# Designing a minibinder for a DUF4325 domain-containing protein from Xanthomonadaceae

Target, DUF4325 domain-containing protein: MHSGEEFREDVARALLQQYEHVVFDLSGAAGYSSGFLDEAFGGLVRYYKIEELRQRIEIVAEDDPGAVETAWARIKDADKEARH
Starting binder: SKKRSYLTIVLEYLGDDDDEPRVLLRIEAEDKNDEGKIETLNVGAEVTLDEAFELLRILHKSKNLIDALIKLIEYMKSKPGIKIENVTITIEN

Structure prediction before any mutation:
């Protein structure tokens, strides 16, 4: 299974525990499903405050800057839902 | 001088091959070793998305970047479809 949840839980979380700053360059993001991107990044607020995420991760997509904005919008939405 | 650990991951989508997503995976990882020197690992390979996940799992499960280098090379050599661009490590003098 190669969902965004799998990436978040098995890869992104573990790397953030080892590295102070992680850059995710998602060039070709139009080829990734929106569900993958939503699950991979939106769920990180379960473990990190948004302020910490902004300092510790960077999301890059040279060919699709809109995907970067969408990923951060999903993180913000997930944070609001977690805090209700 | 002290440097902060960082990691850059590139997952550039290259399309599907027989229903398997393929990506250009590039890893640049910087960390301080047990002697306090800065190590920088660079890996570039064309892989399936599944293989990219496994390579990243190897990276985060490794004890250090040299351990990661050895294990990443072993994994990539075991997979006939992986096209390696580079695998290097440099150490600050």
């Amino acid at each position: 299974m190669h969902s965004g949840e799998e990436f978040r839980e098995d890869v992104a979380r573990a790397l953030l525990q080892q590295y102070e700053h992680v850059v995710f360059d998602l060039s070709g993001a139009a080829g990734y499903s929106s569900g993958f991107l939503d699950e991979a990044f939106g769920g990180l607020v379960r473990y990190y405050k948004i302020e910490e995420l902004r300092q510790r991760i960077e999301i890059v997509a040279e060919d699709d800057p809109g995907a970067v904005e969408t990923a951060w919008a999903r993180i913000k939405d997930a944070d609001k839902e977690a805090r209700h | 001088s002290k440097k902060r650990s960082y990691l850059t991951i590139v997952l550039e989508y290259l399309g599907d091959d027989d229903d398997e997503p393929r990506v250009l995976l590039r890893i640049e990882a910087e960390d301080k070793n047990d002697e306090g020197k800065i190590e920088t690992l660079n890996v570039g390979a064309e892989v399936t998305l599944d293989e990219a996940f496994e390579l990243l799992r190897i990276l985060h499960k490794s004890k250090n970047l040299i351990d990661a280098l050895i294990k990443l090379i072993e994994y990539m050599k075991s997979k006939p479809g992986i096209k390696i661009e580079n695998v290097t490590i440099t150490i600050e003098n």

Every structure and every outcome described here is computed; none of it has been measured.

## Helix 1 and its neighbor on strand 2

Problem: Statement: R to P at position 57 together with L to I at position 59, both on the binder's helix 1, would impair recognition of the target. True?

Solution: True, recognition is predicted to be impaired, and the starting binder remains the best design so far. R57 forms salt bridges with the target's E6 and D10, while P57 only grazes D10. I59 packs on L15 and Y19, which L59 hardly meets, but I9 loses its packing on F24. Proline carries no charge to answer two acidic residues, which probably costs more than I59 brings, though the pair was not separated.

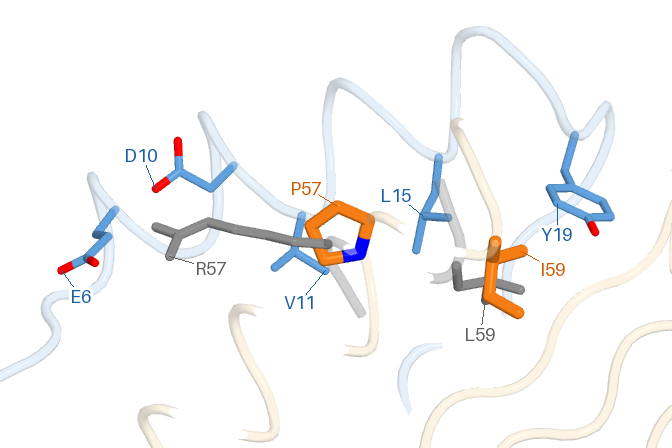
Close-up of R57P and L59I, with the old side chains gray, the new ones orange and target residues E6, D10, V11, L15 and Y19 blue. Only one of the repeated predictions is pictured each time, with dashes for its possible hydrogen bonds; the discussion ignores those that don't recur across predictions.

Problem: Does A to G at position 29, on the binder's strand 2, improve complementarity at the interface with the target?

Solution: No, binding is predicted to worsen, so A29 stays. A29 packs on the target's Y19, and G29 keeps no lasting contact with the target. The packing of I9 on F24 goes too. Glycine has no side chain to offer, so the likely loss is the small apolar patch that alanine lays against the Y19 ring.

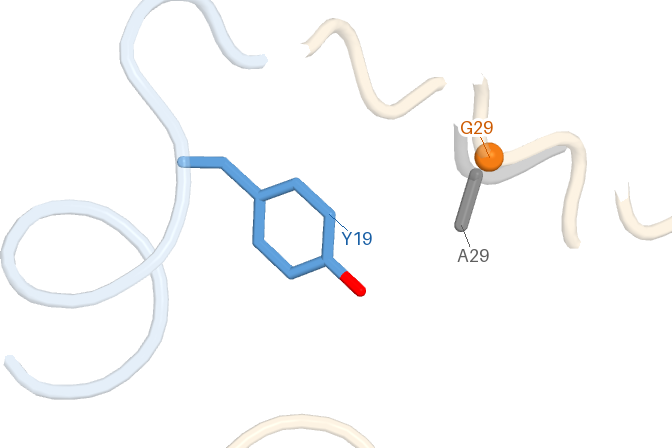
Close-up of A29G, with target residue Y19 drawn.

Problem: Tag the variant with F to W at position 53 and H to E at position 60, both on helix 1, with one of: better, worse, tie.

Solution: Worse, by prediction, and neither substitution is kept. W53 still packs on the target's H2, E6 and F7, just as F53 does. The visible change is at position 60: H60 bonds through its side chain to the backbone of D10 and through its own backbone to Q18, and E60 keeps only the packing on A14 and L15. A negative side chain near D10 may be unwelcome, but W53 cannot be cleared of blame.

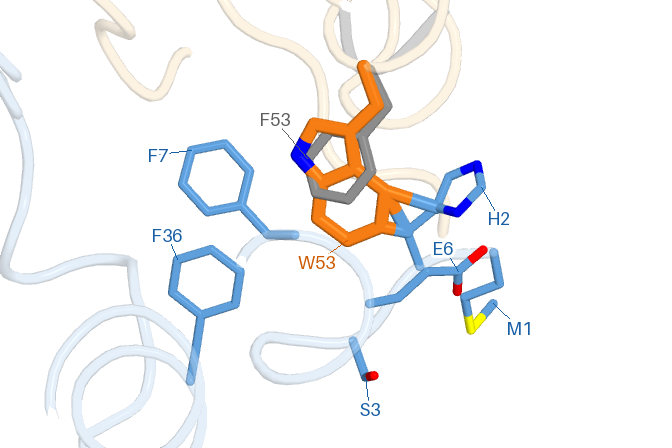
Close-up of F53W, with target residues M1, H2, S3, E6, F7 and F36 drawn.

## Strand 1 meets the target's strand

Problem: Weaker or stronger: the binder with L to V at position 7, on strand 1, and R to K at position 57, on helix 1?

Solution: Stronger, by prediction, and both substitutions carry forward. V7 keeps all that L7 had: packing on the target's L15, Y19 and V22, and backbone pairing with H21 and V23. K57 holds a salt bridge with D10 but gives up the one with E6. Elsewhere R4 gains a hydrogen bond to Q18, I9 packs on L15 instead of F24, H60 bonds to the backbone of A14, and Y13 leaves Y32. Lysine keeps the positive charge that D10 calls for, which may be why position 57 tolerates the change; which substitution helps is not resolved.

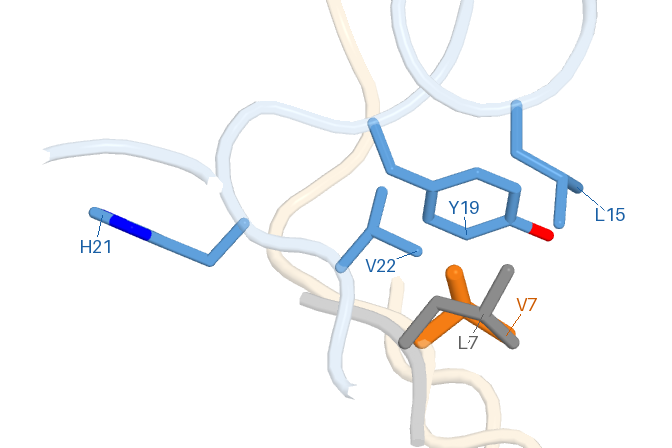
Close-up of L7V, with target residues L15, Y19, H21 and V22 drawn.

Problem: Could you be kind and say whether, after S to N at position 5 on strand 1, the binder attaches to the target better than before?

Solution: Yes, it is predicted to attach better, and N5 joins the best design so far. In the previous best, S5 pairs through its backbone with the target's H21; N5 pairs with both E20 and H21. Nearby, K3 now also packs on R56. The substitution stands alone, so the gain belongs to it, but no new contact by the asparagine side chain itself appears, and the model leaves its role open.

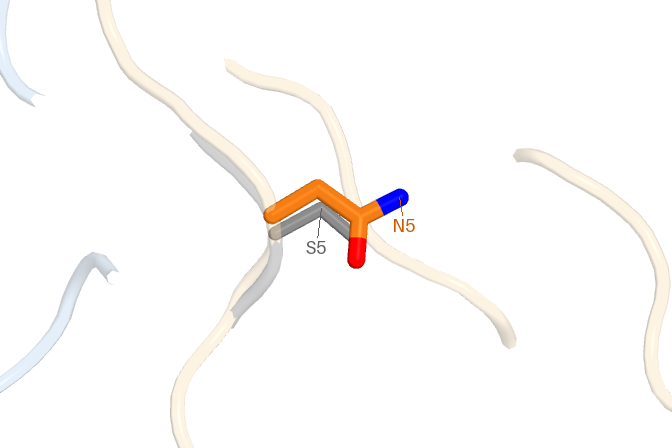
Close-up of S5N, where no target residue is close enough to be drawn.

## The rim, the strand and the helix changed together

Problem: I'm deciding whether to order the variant of this binder with K to Y at position 3, A to W at position 29 and F to T at position 53. Does it bind the target better or worse than the best design so far?

Solution: Worse; predicted binding drops sharply, and all three are dropped. Before the change, K3 lies along the target's Q18, Y19, E20 and R56, A29 packs on Y19, and F53 packs on H2, E6, F7 and V11. Afterwards the model cannot place the binder reliably, so the new contacts cannot be read. Tryptophan is far larger than the alanine it replaces, a plausible source of trouble, but three substitutions share the result.

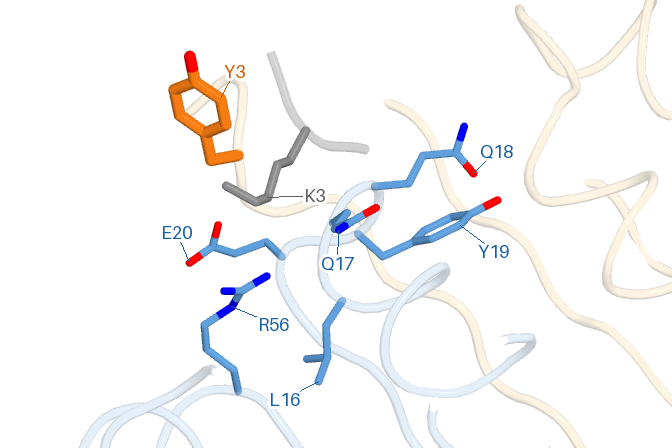
Close-up of K3Y, the variant laid onto the earlier design's pose, with target residues L16, Q17, Q18, Y19, E20 and R56 drawn.

Problem: Statement: L to V at position 59, on helix 1, would impair recognition of the target. True?

Solution: True, recognition is predicted to be badly impaired, so L59 stays. L59 lies only at the fringe of the target's L15, Q18 and Y19, and V59 reaches just the edge of Y19. R4 loses its hydrogen bond to Q18 and N5 its pairing with E20, while the backbone of L11 gains a bond to Y32. These modest shifts do not account for so large a drop.

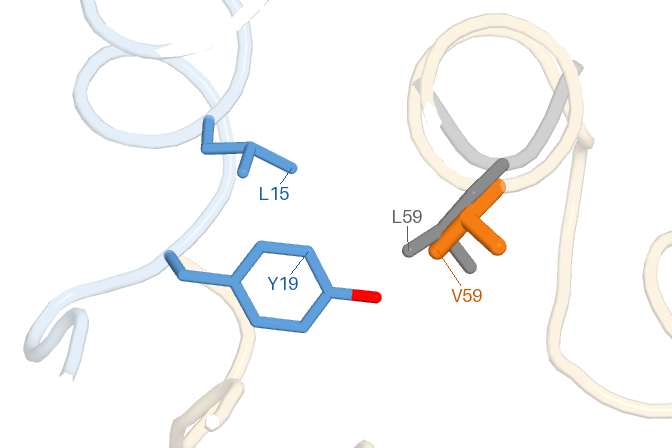
Close-up of L59V, with target residues L15 and Y19 drawn.

Problem: Does the trio V to P at position 10 and L to R at position 11, on strand 1, with L to N at position 56, on helix 1, improve complementarity at the interface with the target?

Solution: No, binding is predicted to worsen greatly, and the trio is discarded. V10 packs on the target's D25, L11 pairs with D25 through its backbone, and L56 packs on V11. With the trio in place, no trustworthy arrangement of the two proteins emerges. Proline often disrupts strands, so P10 is a reasonable suspect, but the variant does not single it out.

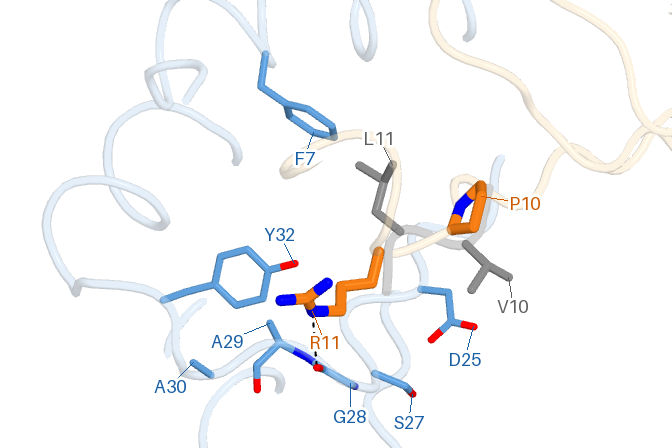
Close-up of V10P and L11R, with target residues F7, D25, S27, G28, A29, A30 and Y32 drawn.

Problem: Tag the variant with F to Y at position 53 and L to Y at position 59, both on helix 1, with one of: better, worse, tie.

Solution: Worse, by a wide predicted margin; F53 and L59 remain. F53 packs on the target's H2, E6, F7 and V11, and L59 skirts L15, Q18 and Y19. The model finds no dependable fit for the double variant. Each tyrosine brings a polar hydroxyl to a formerly apolar position, which may be poorly accommodated, but the two effects cannot be told apart.

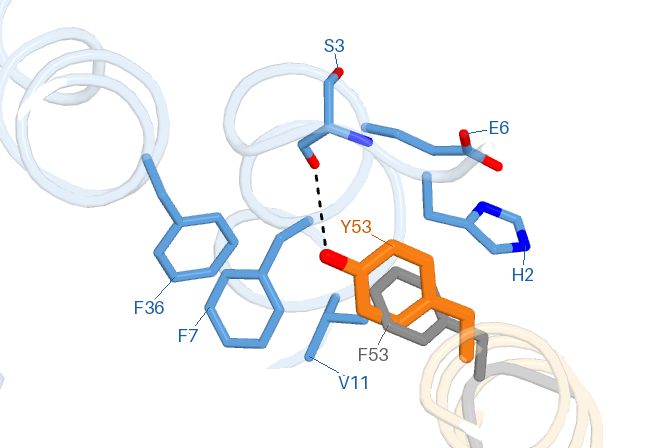
Close-up of F53Y, with target residues H2, S3, E6, F7, V11 and F36 drawn.

## The start of the binder and its first strand

Problem: Weaker or stronger: the binder with K to Q at position 3, in the loop before strand 1?

Solution: Weaker, by prediction, so K3 is retained. K3 packs on the target's Q18, Y19, E20 and R56, whereas Q3 keeps only E20. L11 and E12 pick up contacts with F7, Y32 and S27, but L49 leaves H2 and F53 leaves V11. Removing a positive charge from beside R56 might have been expected to help; the shorter, neutral glutamine probably loses more by covering less of the target.

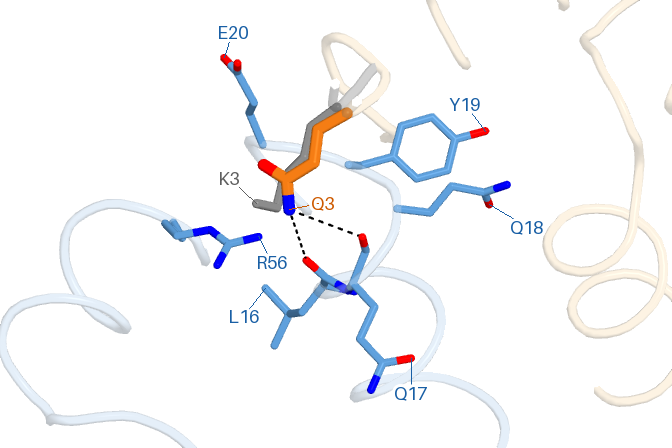
Close-up of K3Q, with target residues L16, Q17, Q18, Y19, E20 and R56 drawn.

Problem: Could you be kind and say whether, after Y to V at position 6 on strand 1, the binder attaches to the target better than before?

Solution: No, it is predicted to attach far less well, and Y6 stays for now. Yet V6 packs on the target's H21 just as Y6 does, and D50 even adds packing on H2. The only listed loss is the hydrogen bond from R4 to Q18. The contacts do not explain the size of the fall.

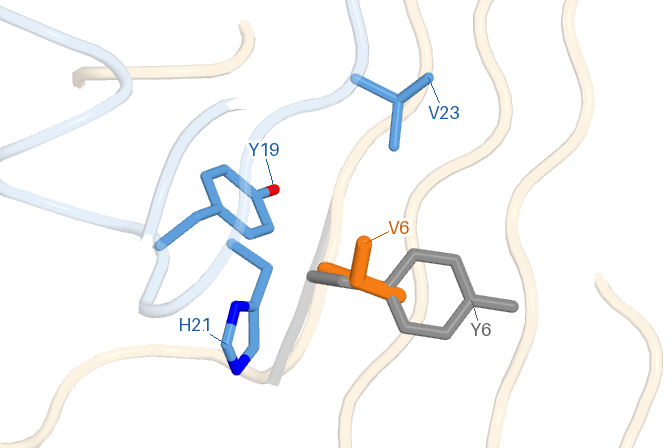
Close-up of Y6V, with target residues Y19, H21 and V23 drawn.

Problem: I'm deciding whether to order the variant of this binder with R to V at position 4, on strand 1, and F to D at position 53, on helix 1. Does it bind the target better or worse than the best design so far?

Solution: Worse; predicted binding falls heavily, and both substitutions are rejected. R4 pairs through its backbone with the target's Q18 and E20, and its side chain bonds to Q18 and Y19. F53 packs on H2, E6, F7 and V11. The variant gives no reliable complex to inspect. D53 would bring a negative charge toward the acidic E6, a likely handicap, though the loss of R4 may matter as well.

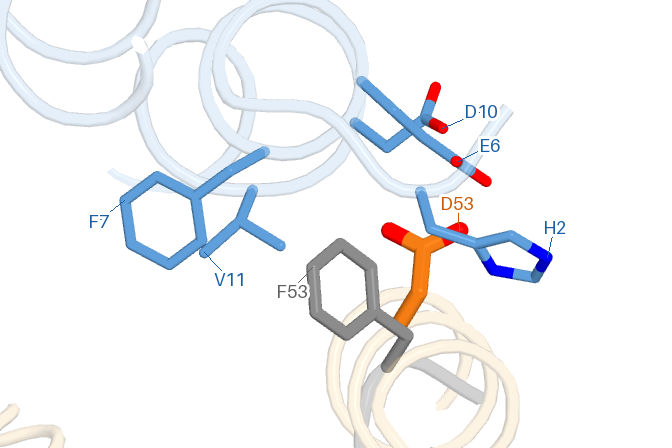
Close-up of F53D, with target residues H2, E6, F7, D10 and V11 drawn.

Problem: Statement: N to E at position 5 and V to S at position 7, on strand 1, with L to Q at position 56, on helix 1, would impair recognition of the target. True?

Solution: True, recognition is predicted to be severely impaired, and none of the three is adopted. N5 pairs with the target's E20 and H21, V7 packs on L15, Y19 and V22, and L56 packs on V11. Their replacements leave the model without a settled complex. S7 and Q56 are polar where the target offers mostly apolar surface, which probably contributes, but the shares are unknown.

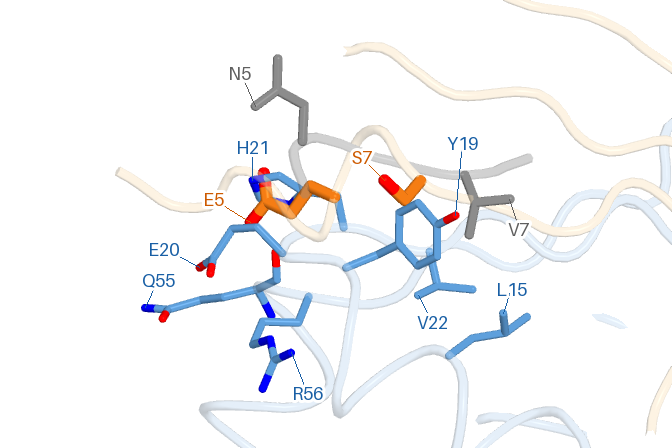
Close-up of N5E and V7S, the variant laid onto the earlier design's pose, with target residues L15, Y19, E20, H21, V22, Q55 and R56 drawn.

Problem: Does V to K at position 7, on strand 1, with E to R at position 30, on strand 2, improve complementarity at the interface with the target?

Solution: No, binding is predicted to worsen greatly, and V7 and E30 stay. V7 nestles against the target's L15, Y19 and V22, while E30 only brushes Y19. No firm pose survives the double change. A charged lysine among those largely apolar neighbors is the likelier problem, though R30 was never tried alone.

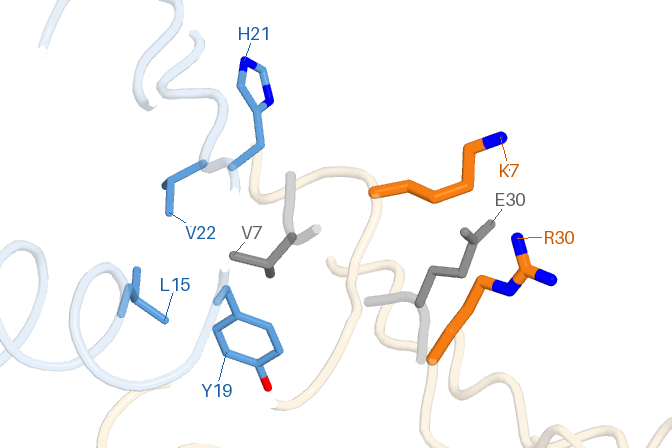
Close-up of V7K and E30R, with target residues L15, Y19, H21 and V22 drawn.

Problem: Tag the variant with Y to S at position 6 and Y to Q at position 13, both on strand 1, and L to E at position 69, on helix 2, with one of: better, worse, tie.

Solution: Better, by prediction, and all three substitutions carry forward. Q13 keeps the backbone pairing of Y13 with the target's G28, and its side chain adds a hydrogen bond to the backbone of A30 and packs there. S6 still packs on H21, position 69 has no lasting target contact before or after, and F53 gains D10. The polar, bonding side chain of Q13 is the clearest change at the interface, but the gain belongs to the trio.

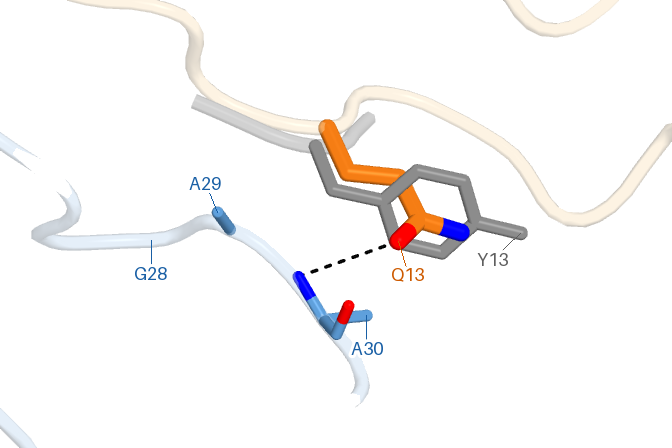
Close-up of Y13Q, with target residues G28, A29 and A30 drawn.

## Y19, Q18 and the helix contacts

Problem: Weaker or stronger: the binder with A to M at position 29, on strand 2?

Solution: Weaker, and by a large predicted margin, so A29 remains. A29 packs on the target's Y19; with M29 the model no longer offers a believable placement. Methionine is much longer than alanine, so the likely difficulty is room beside Y19. Glycine at this position also fares worse, which suggests a need for something small but not absent.

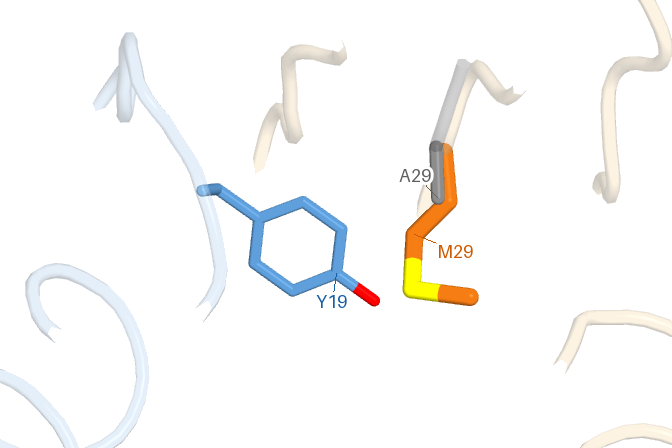
Close-up of A29M, with target residue Y19 drawn.

Problem: Could you be kind and say whether, after R to N at position 4 on strand 1 and F to A at position 53 on helix 1, the binder attaches to the target better than before?

Solution: No, it is predicted to attach far less well, and R4 and F53 are kept. N4 has no lasting contact with the target, where R4 had bonds to Q18, E20 and Y19. A53 touches only D10, where F53 also packed on H2, E6, F7 and V11. The whole binder shifts; N5 and L11 gain contacts, but K3 leaves Q18 and Y19. Alanine is too small to replace the phenylalanine ring, a probable part of the loss.

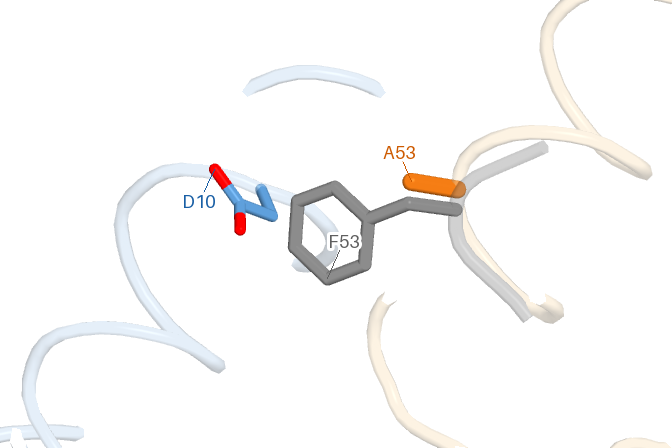
Close-up of F53A, the old binder laid onto the new pose, with target residue D10 drawn.

Problem: I'm deciding whether to order the variant of this binder with R to K at position 4, on strand 1. Does it bind the target better or worse than the best design so far?

Solution: Worse; predicted binding drops, and R4 stays. K4 keeps the backbone pairing with the target's Q18 and E20 and packs on Y19, but the side-chain hydrogen bonds to Q18 and Y19 vanish. Q13 loses its bond to A30, and H60 its bonds to A14 and Q18. Both residues are positively charged, so charge alone does not seem to be enough; arginine's richer hydrogen bonding probably matters here.

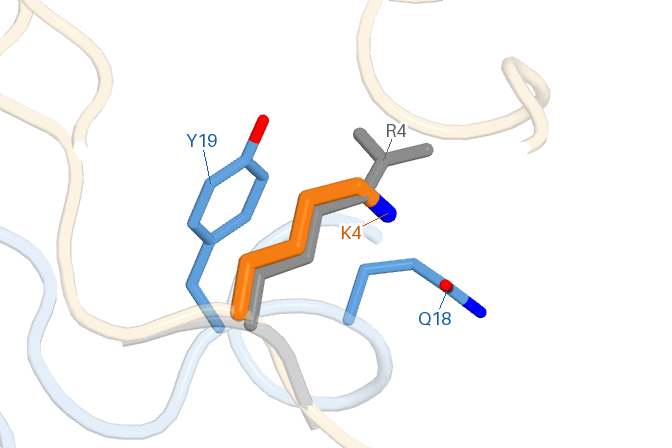
Close-up of R4K, with target residues Q18 and Y19 drawn.

Problem: Statement: L to M at position 11, on strand 1, and L to A at position 56, on helix 1, would impair recognition of the target. True?

Solution: True, recognition is predicted to be impaired, and neither substitution is taken up. M11 packs on the target's V11, which A56 also still touches. D50, L59 and H60 gain packing on H2, Y19 and Q17, while R4 loses its hydrogen bond to Q18. Alanine offers less apolar surface than leucine, a possible cost, but the contacts as a whole do not settle the matter.

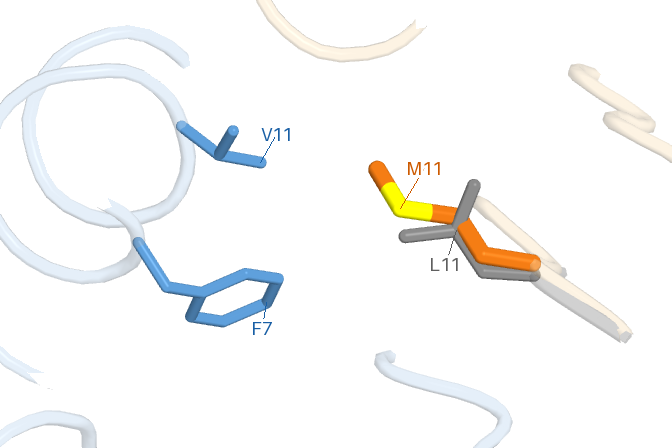
Close-up of L11M, with target residues F7 and V11 drawn.

The overall best is the variant that brought in S6, Q13 and E69, on top of N5, V7 and K57. It is predicted to bind far better than the starting binder.

Final binder: SKKRNSVTIVLEQLGDDDDEPRVLLRIEAEDKNDEGKIETLNVGAEVTLDEAFELLKILHKSKNLIDAEIKLIEYMKSKPGIKIENVTITIEN

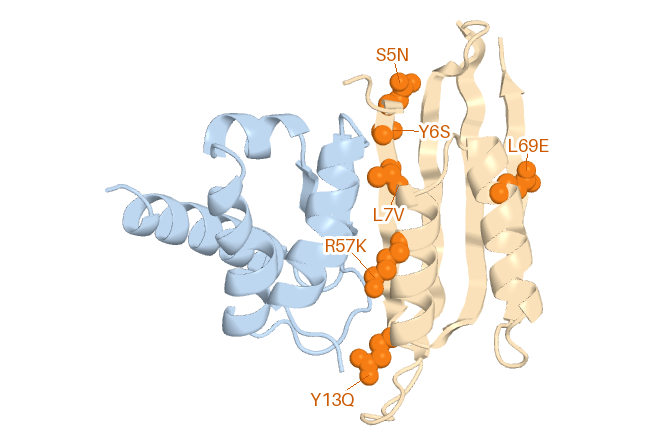
The whole final complex, with the target pale blue, the binder pale orange and the side chains that differ from the start shown as orange spheres.

## What this target wants from a binder

Problem: Which positions carry the interface, what does each need, and what is best avoided?

Solution: The predictions favor a first strand that pairs along the target's H21 to D25, with a helix lying over E6 to Q18. On the strand, position 4 favors arginine; lysine alone is predicted to be worse. Position 5 favors asparagine over serine. Position 7 suits an apolar residue such as valine; serine and lysine both appear in failing variants, always with other changes. Position 6 is harder to read: valine alone does badly, while serine sits within a successful trio. Glutamine at 13 looks promising for reaching A30, with the same caution. Just before the strand, K3 is preferred to glutamine.

Beside Y19, position 29 favors alanine, with glycine too little and methionine too much. On the helix, F53 meets H2, E6, F7, D10 and V11, and every variant that replaces it ranks lower, though never with that change alone. L56 shows the same pattern against V11. L59 is worth keeping, since valine alone is costly for reasons the contacts do not show. Position 57 favors a positive charge facing D10.

The predictions advise against proline at 10 or 57, negative charge at 53, and polar or charged residues at 7, with the reminder that each of these was tried only in company.